# A nanobody against the bacterial protease Prp

The surface we are looking at belongs to Prp, a bacterial ribosomal-processing cysteine protease. The nanobody covered one face of a helix, the strands beside it and the loop that joins them, an area where aromatic and aliphatic side chains lie among acidic ones. All the structures and outcomes here were computed, and none was measured in a laboratory.

Target sequence: MIRIATNGLTACQITGHAGYAPKGSDIVCAAVTGIWIGLGFSLEAHSDCLIDVKEIDDGYTMTISHPDASSDLLMKAFITSVSVIADSYPKHIKVITS

Starting nanobody: QVQLVESGGGLVQAGGSLRLSCAASGITLSRATNGWYRQAPGKERELVAGIQLVRGRLYYADSVKGRFTISRDNAKNTVYLQMNSLKPEDTAVYYCAAMDHLSGGKQYWGQGTQVTVSS

Predicted starting complex, target first:
């Protein structure tokens, strides 16, 4: 199961594995991983915020300092995107908003 | 294997200058977000200067703006930190870092180089 935790605007964490299909054929894992990578690129491209990404035992944390309107919108888009996938694959993805 | 090797640290008097270098192998720095971090005794590691992968945007911590300059030589696969007007508060171990966005944000770190600024 992939677990995504966020405070909504300035922090997100991704941990675990989807377990939908064998490694290399897991479209659920690939979709969520792509959205996570896209968030990092989009924050650098479209916001003047700073991202700090830390590797943790079973995934990554991303924190945003100096947030702006663009980073707020990109975080909302990220949460929407992973939530739609989680609704389609509830046994494989969980999103936790605090 | 990815290796980042810092050099150029040392002891310098306040008001002096140092140039730090970070030579990379196993990773292309122009395809990563690059940064210099520092850690003083009893403090957390902080980002001092960076070059973002996207747009090449430069970052400086408020405490170093106007004194420090980050740059990169792509032909040498090396990132630099020019430190001018050094203060005792700049005393720390300085670490080079490279973040690989395509891995989900894996950070590669050098071993660090000591910078000591005497009054």

Residues are numbered sequentially along each chain, with no antibody numbering scheme. At the start, the nanobody's CDR1 and CDR2 reached the helix around Prp's Glu44, with CDR2 continuing along the loop, while CDR3 spanned the helix and strands. Each variant was compared with its parent, the best design up to that point.

## The CDR2 and CDR3 loops

We began with Gln52Glu/Gly105Tyr. The nanobody's Gln52 had packed against Prp's Glu44, while Gly105 only grazed the target's Val53 and Tyr60. The variant was predicted to bind more weakly and was set aside. Tyr105 made new contacts with Prp's helix, Val53 and Met62, but Glu52 put a negative charge beside Glu44, and CDR2 lost hydrogen bonds to Glu44 and Ala45. Either charge repulsion or the bulky ring may have shifted the loops.

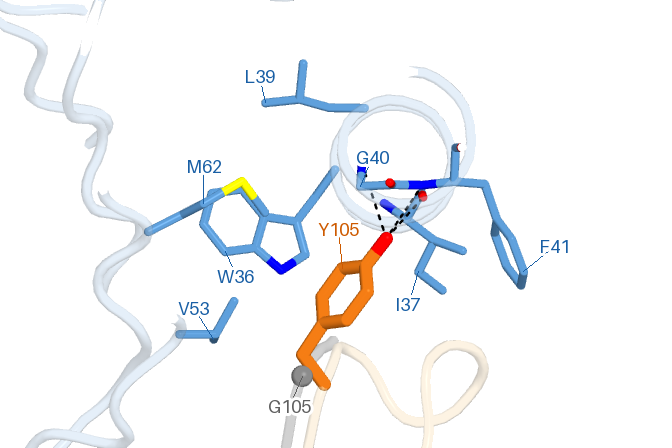
Gly105Tyr is shown near Prp's Trp36, Ile37, Gly40, Phe41 and Val53, with the old residue in gray, the new one in orange and target residues in blue. In every panel, a dashed line is a polar contact in that particular model; some don't hold up in repeat predictions, and the text doesn't count them.

Gln107Lys altered a CDR3 residue that had no steady contact with Prp. The predicted effect was positive, and this variant became the parent. The lysine formed a salt bridge with the target's Asp52 and a hydrogen bond to the backbone of Val53, which probably helped secure CDR3 to the strand in this design.

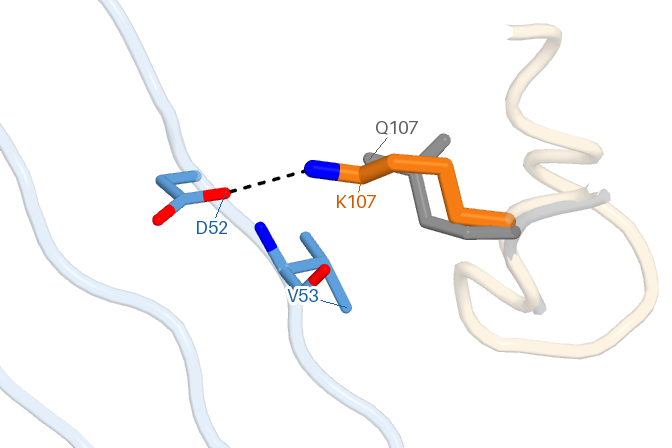
Gln107Lys is shown with Prp's Asp52 and Val53.

In Leu102Tyr/Lys106His, the leucine had rested on Prp's Phe41 and the lysine had paired with its Glu55. Predicted binding was essentially unchanged, so the parent stayed. Tyr102 still lay on Phe41, and His106 hydrogen-bonded to Glu55 and packed against the target's Tyr60, although the nanobody's Ser103 lost its bond to Tyr60. These looked like roughly even exchanges.

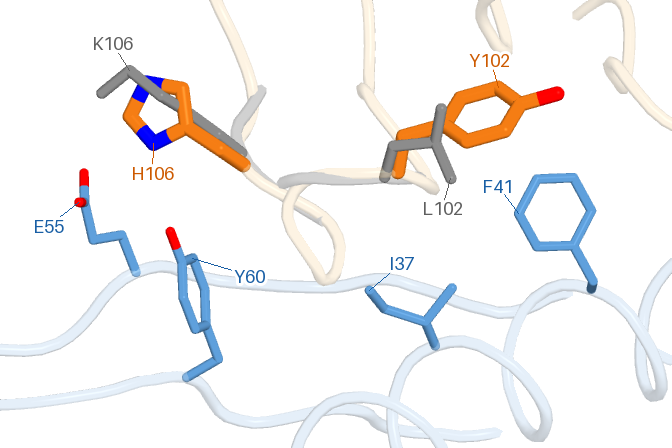
Leu102Tyr/Lys106His is shown with Prp's Ile37, Phe41, Glu55 and Tyr60.

Next came Ser103Leu, at a serine whose backbone hydrogen-bonded to Prp's Tyr60. This change was predicted to weaken binding and was not kept. The backbone bond survived and the leucine found no new partner, so the contacts did not explain the loss.

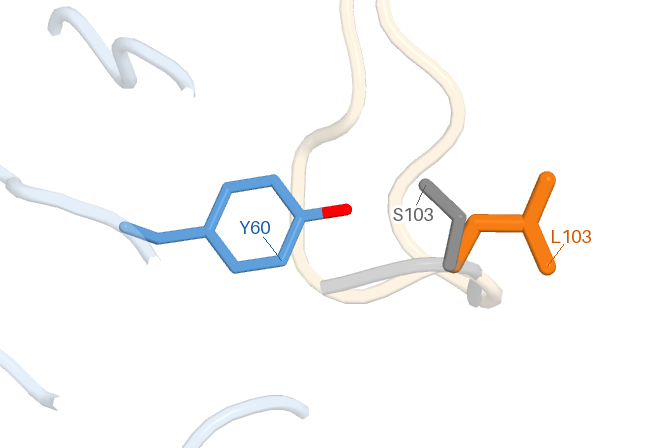
Ser103Leu is shown beside Prp's Tyr60.

## The acidic loop and the helix

Arg57Gln changed a CDR2 arginine that had packed on Prp's Asp48, formed a salt bridge with it and hydrogen-bonded to the backbone of Asp48 and Cys49. The predicted effect was negative, and the arginine stayed. Glutamine merely brushed the target's Ser47 and Asp48. Shorter and uncharged, it apparently could not serve both a carboxylate and the neighboring backbone as arginine had.

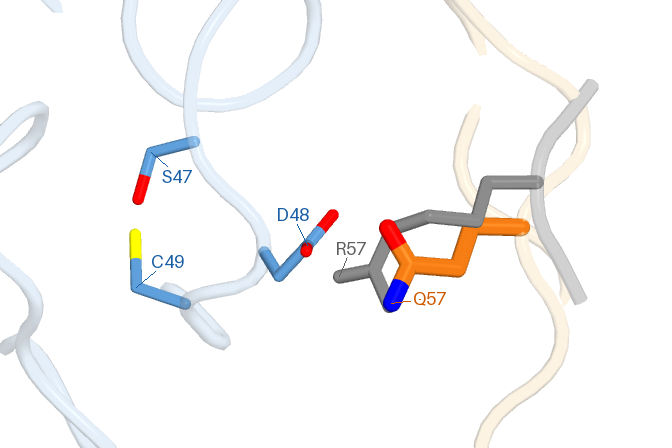
Arg57Gln is shown with Prp's Ser47, Asp48 and Cys49.

In CDR1, Thr33Ile replaced a threonine that hydrogen-bonded to Prp's Glu44. The variant was predicted to bind far more weakly and was dropped. No reliable pose emerged, so there were no new contacts to inspect. Isoleucine is larger and lacks a hydroxyl, suggesting that Glu44 needed a compact polar partner here.

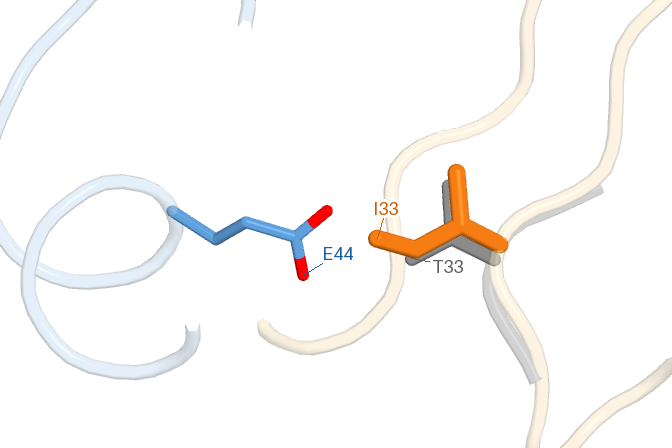
Thr33Ile is shown beside Prp's Glu44.

Gly104Glu/Lys107Met combined changes in CDR3. The glycine's backbone had hydrogen-bonded to Prp's Trp36, and the lysine had engaged its Asp52 and Val53. Together they were predicted to weaken binding severely, and the parent stood. The complex could not be modelled with confidence. A carboxylate may have been unwelcome among the nonpolar groups around Trp36, though the methionine's share was unknown.

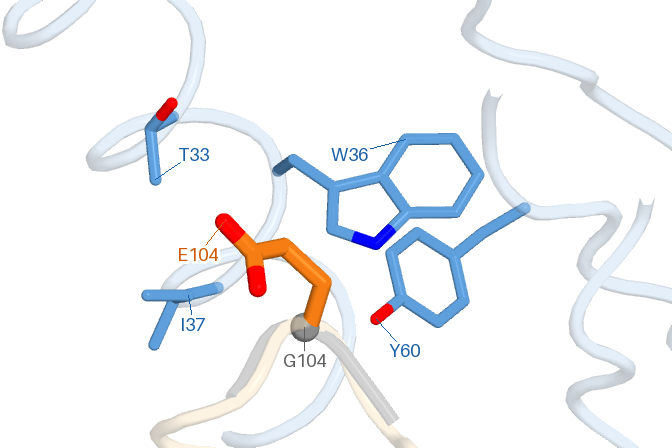
Gly104Glu is shown with Prp's Thr33, Trp36, Ile37 and Tyr60.

Then came Arg55Asn/Leu102Asp. The nanobody's Arg55 had hydrogen-bonded to the backbone of Prp's Glu44, Ala45 and Ser47 and paired with Asp48, while Leu102 lay on Phe41. The predicted effect was strongly negative, and neither change was kept. With no trustworthy pose, we could only infer causes: asparagine lacks the reach and charge to cap the helix end as arginine did, and aspartate is a poor partner for a phenyl ring.

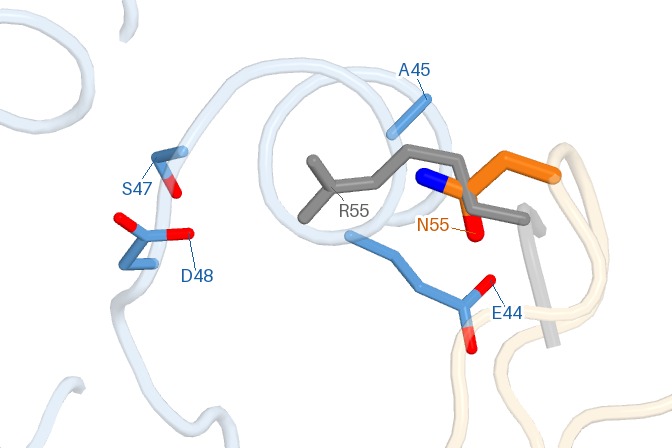
Arg55Asn is shown with Prp's Glu44, Ala45, Ser47 and Asp48.

## CDR3 and the aromatic residues

Leu102Tyr/Ser103Arg revisited the residues that touched Prp's Phe41 and, through the backbone, its Tyr60. This variant was predicted to bind more tightly and became the parent. Tyr102 stayed on Phe41, Arg103 hardly touched Tyr60, and the nanobody's His101 gained packing against the target's Ile51. The loop may have settled differently, but the contacts offered no clear explanation, and neither change had been tested alone.

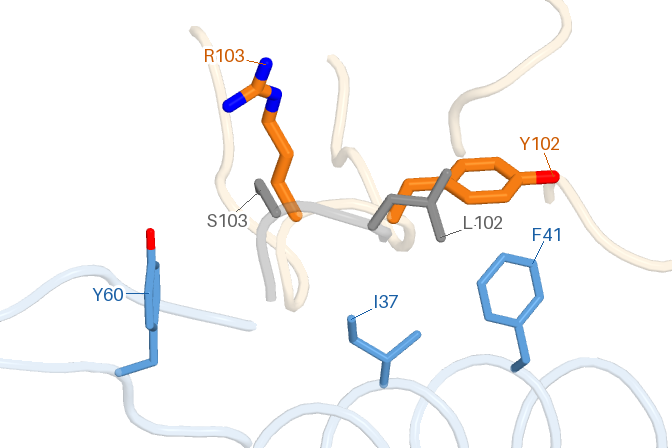
Leu102Tyr/Ser103Arg is shown with Prp's Ile37, Phe41 and Tyr60.

Lys106His then appeared by itself, replacing a lysine that paired with Prp's Glu55 and leaned on Tyr60. It made no appreciable difference to predicted binding, and the lysine was retained. Histidine hydrogen-bonded to Glu55 and kept the Tyr60 packing. Elsewhere, the nanobody's framework Leu47 met the target's Leu50, and Lys107 regained its bond to the backbone of Prp's Val53. The salt bridge to Glu55 therefore seemed replaceable.

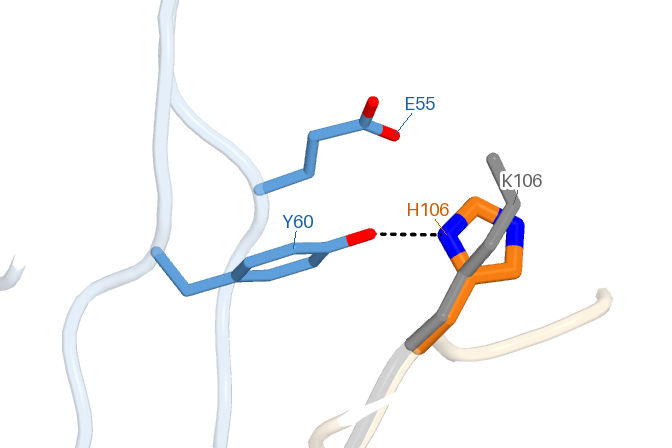
Lys106His is shown with Prp's Glu55 and Tyr60.

Arg31Asp/Gly104Leu joined a CDR1 position with no steady target contact to the glycine that bonded to Prp's Trp36. The pair was predicted to strengthen binding, and both changes were carried forward. Asp31 remained without a partner, while Leu104 kept the backbone bond and packed against the target's Trp36, Ile37 and Tyr60. The nanobody's Lys107 bonded to Prp's Val53 backbone, and His101 left Ile51. Covering that hydrophobic patch was a plausible reason for the gain, though a contribution from Asp31 could not be excluded.

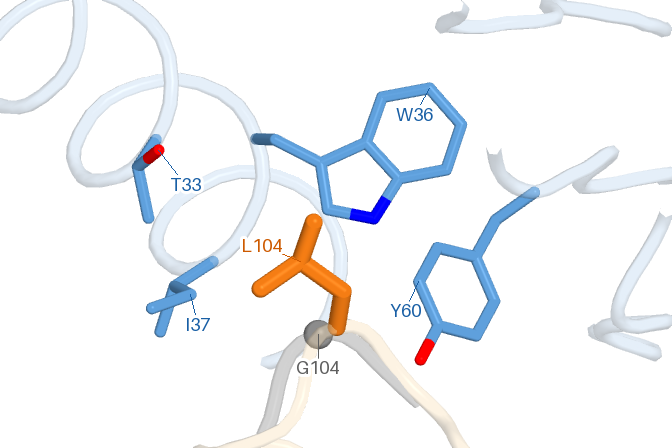
Gly104Leu is shown with Prp's Thr33, Trp36, Ile37 and Tyr60.

## Across the helix and strands

Gln52Trp/Tyr59Met took us back to CDR2. The glutamine had packed on Prp's Glu44 and hydrogen-bonded to the Cys49 backbone, and the tyrosine had covered its Leu50. Much weaker binding was predicted, so the parent remained. The variant found no convincing position on the target. Tryptophan may have crowded a polar site, or methionine may have covered Leu50 less well than a ring.

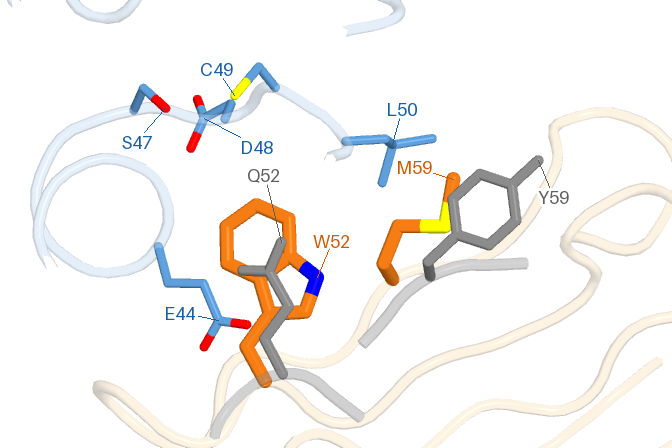
Gln52Trp/Tyr59Met is shown with Prp's Glu44 and residues Ser47 through Leu50.

In Leu53Arg/Arg57His, the leucine had packed on Prp's Phe41 and bonded through its backbone to Glu44, while the arginine had held Asp48. These changes were predicted to weaken binding sharply and were discarded. The pose was uncertain, but losing the arginine at 57 was consistent with the earlier glutamine result, and a charge at 53 may have disturbed the packing on Phe41.

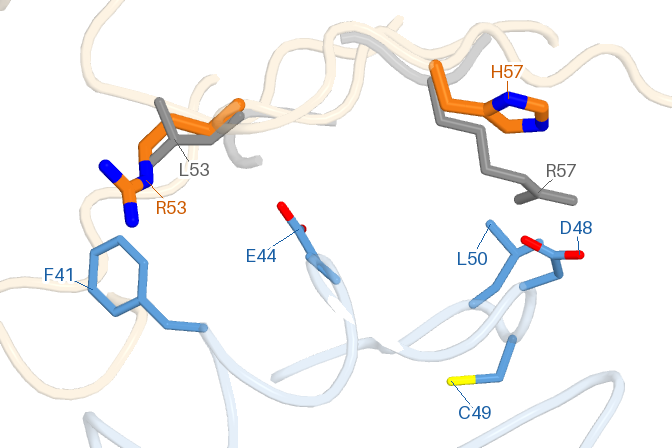
Leu53Arg/Arg57His is laid onto the parent's pose, with Prp's Phe41, Glu44, Asp48, Cys49 and Leu50.

Lys106His/Lys107Gln replaced the lysines that paired with Prp's Glu55 and Asp52 and also touched its Tyr60 and Val53. The resulting nanobody was predicted to bind more tightly and took over as parent. His106 both packed on and hydrogen-bonded to Tyr60, and Gln107 packed on Val53. Histidine alone had been neutral, and lysine had earlier improved on glutamine at 107, so the value of these residues probably depended on the rest of the loop, which now included Leu104.

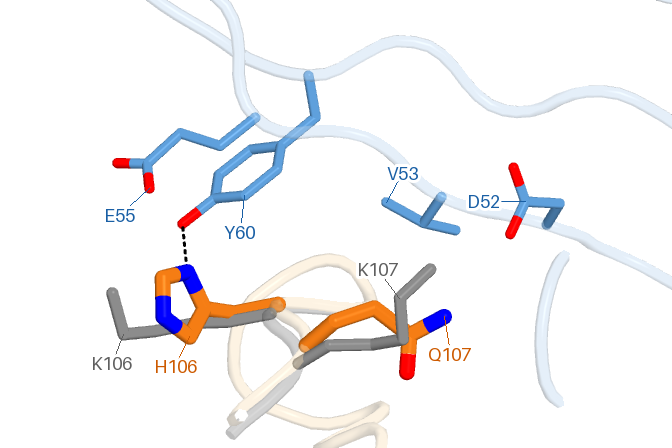
Lys106His/Lys107Gln is shown with Prp's Asp52, Val53, Glu55 and Tyr60.

Leu53Val/Gly105Lys changed the leucine against Prp's Phe41 and Glu44, along with a glycine that just skimmed the target's Val53. The predicted effect was large and negative, and the parent was kept. No dependable complex was obtained. Valine may have been too short to cover Phe41, or lysine may not have fitted where glycine had been.

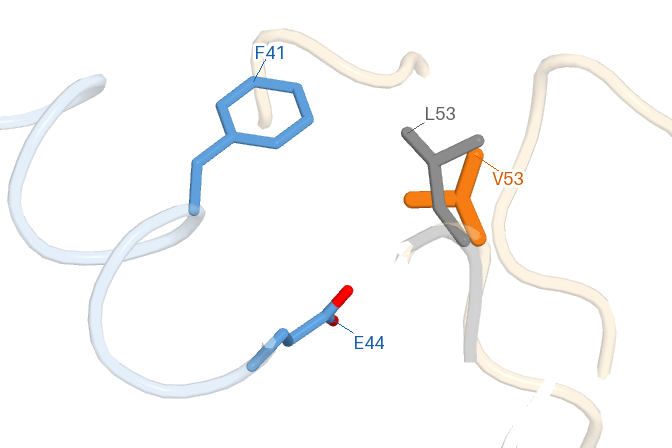
Leu53Val is shown with Prp's Phe41 and Glu44.

In Val54Asn/Leu104Lys, the valine had packed on Prp's Phe41, Glu44 and Ala45, and the leucine on its Trp36, Ile37 and Tyr60. The variant was predicted to bind more weakly and was not adopted. Asn54 retained only Ala45, losing the backbone bond to Glu44, and neighboring Arg55 lost contacts with the helix end. Lys104 touched the target's Thr33, Trp36 and Tyr60 but no longer Ile37. Both sites probably preferred nonpolar side chains, though their effects could not be separated.

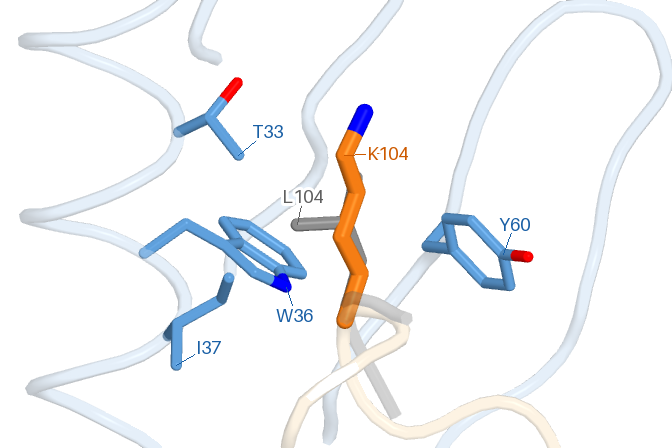
Leu104Lys is shown with Prp's Thr33, Trp36, Ile37 and Tyr60.

## The whole interface

The best design overall carried Arg31Asp/Leu102Tyr/Ser103Arg/Gly104Leu/Lys106His, with position 107 back at glutamine. It was predicted to bind far more tightly than the starting nanobody, and its interface was modelled with confidence.

Final nanobody: QVQLVESGGGLVQAGGSLRLSCAASGITLSDATNGWYRQAPGKERELVAGIQLVRGRLYYADSVKGRFTISRDNAKNTVYLQMNSLKPEDTAVYYCAAMDHYRLGHQYWGQGTQVTVSS

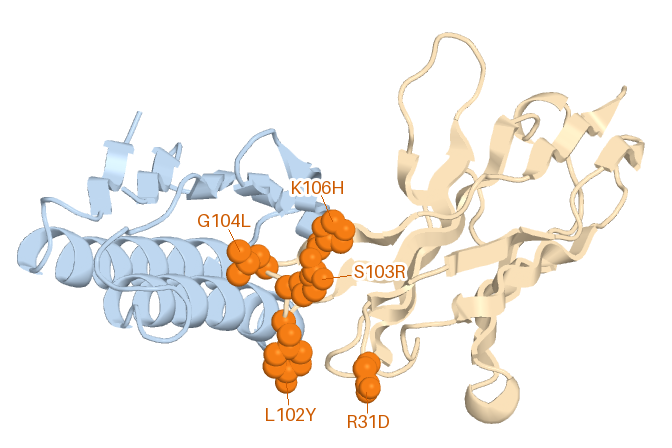
The final complex is shown with Prp in pale blue, the nanobody in pale orange and the side chains that differ from the start as orange spheres.

So what did this target want? The predictions favored neutral polar partners for Prp's Glu44, supplied by the nanobody's Thr33, Gln52 and His101, and arginines at 55 and 57 for Asp48 and the nearby backbone. They favored nonpolar or aromatic cover elsewhere: Leu53, Val54 and Tyr102 on the target's Phe41, Tyr59 on Leu50, and Leu104 against Trp36, Ile37 and Tyr60. Salt bridges from 106 and 107 were dispensable in the final loop, where histidine and glutamine served better together.

The clearest things to avoid, from single changes, were isoleucine at the nanobody's 33, glutamine at 57 and leucine at 103. More tentatively, from paired changes, the predictions argued against acid or bulk at 52, replacing Gly105 with a large residue, and putting charge against Prp's hydrophobic patches.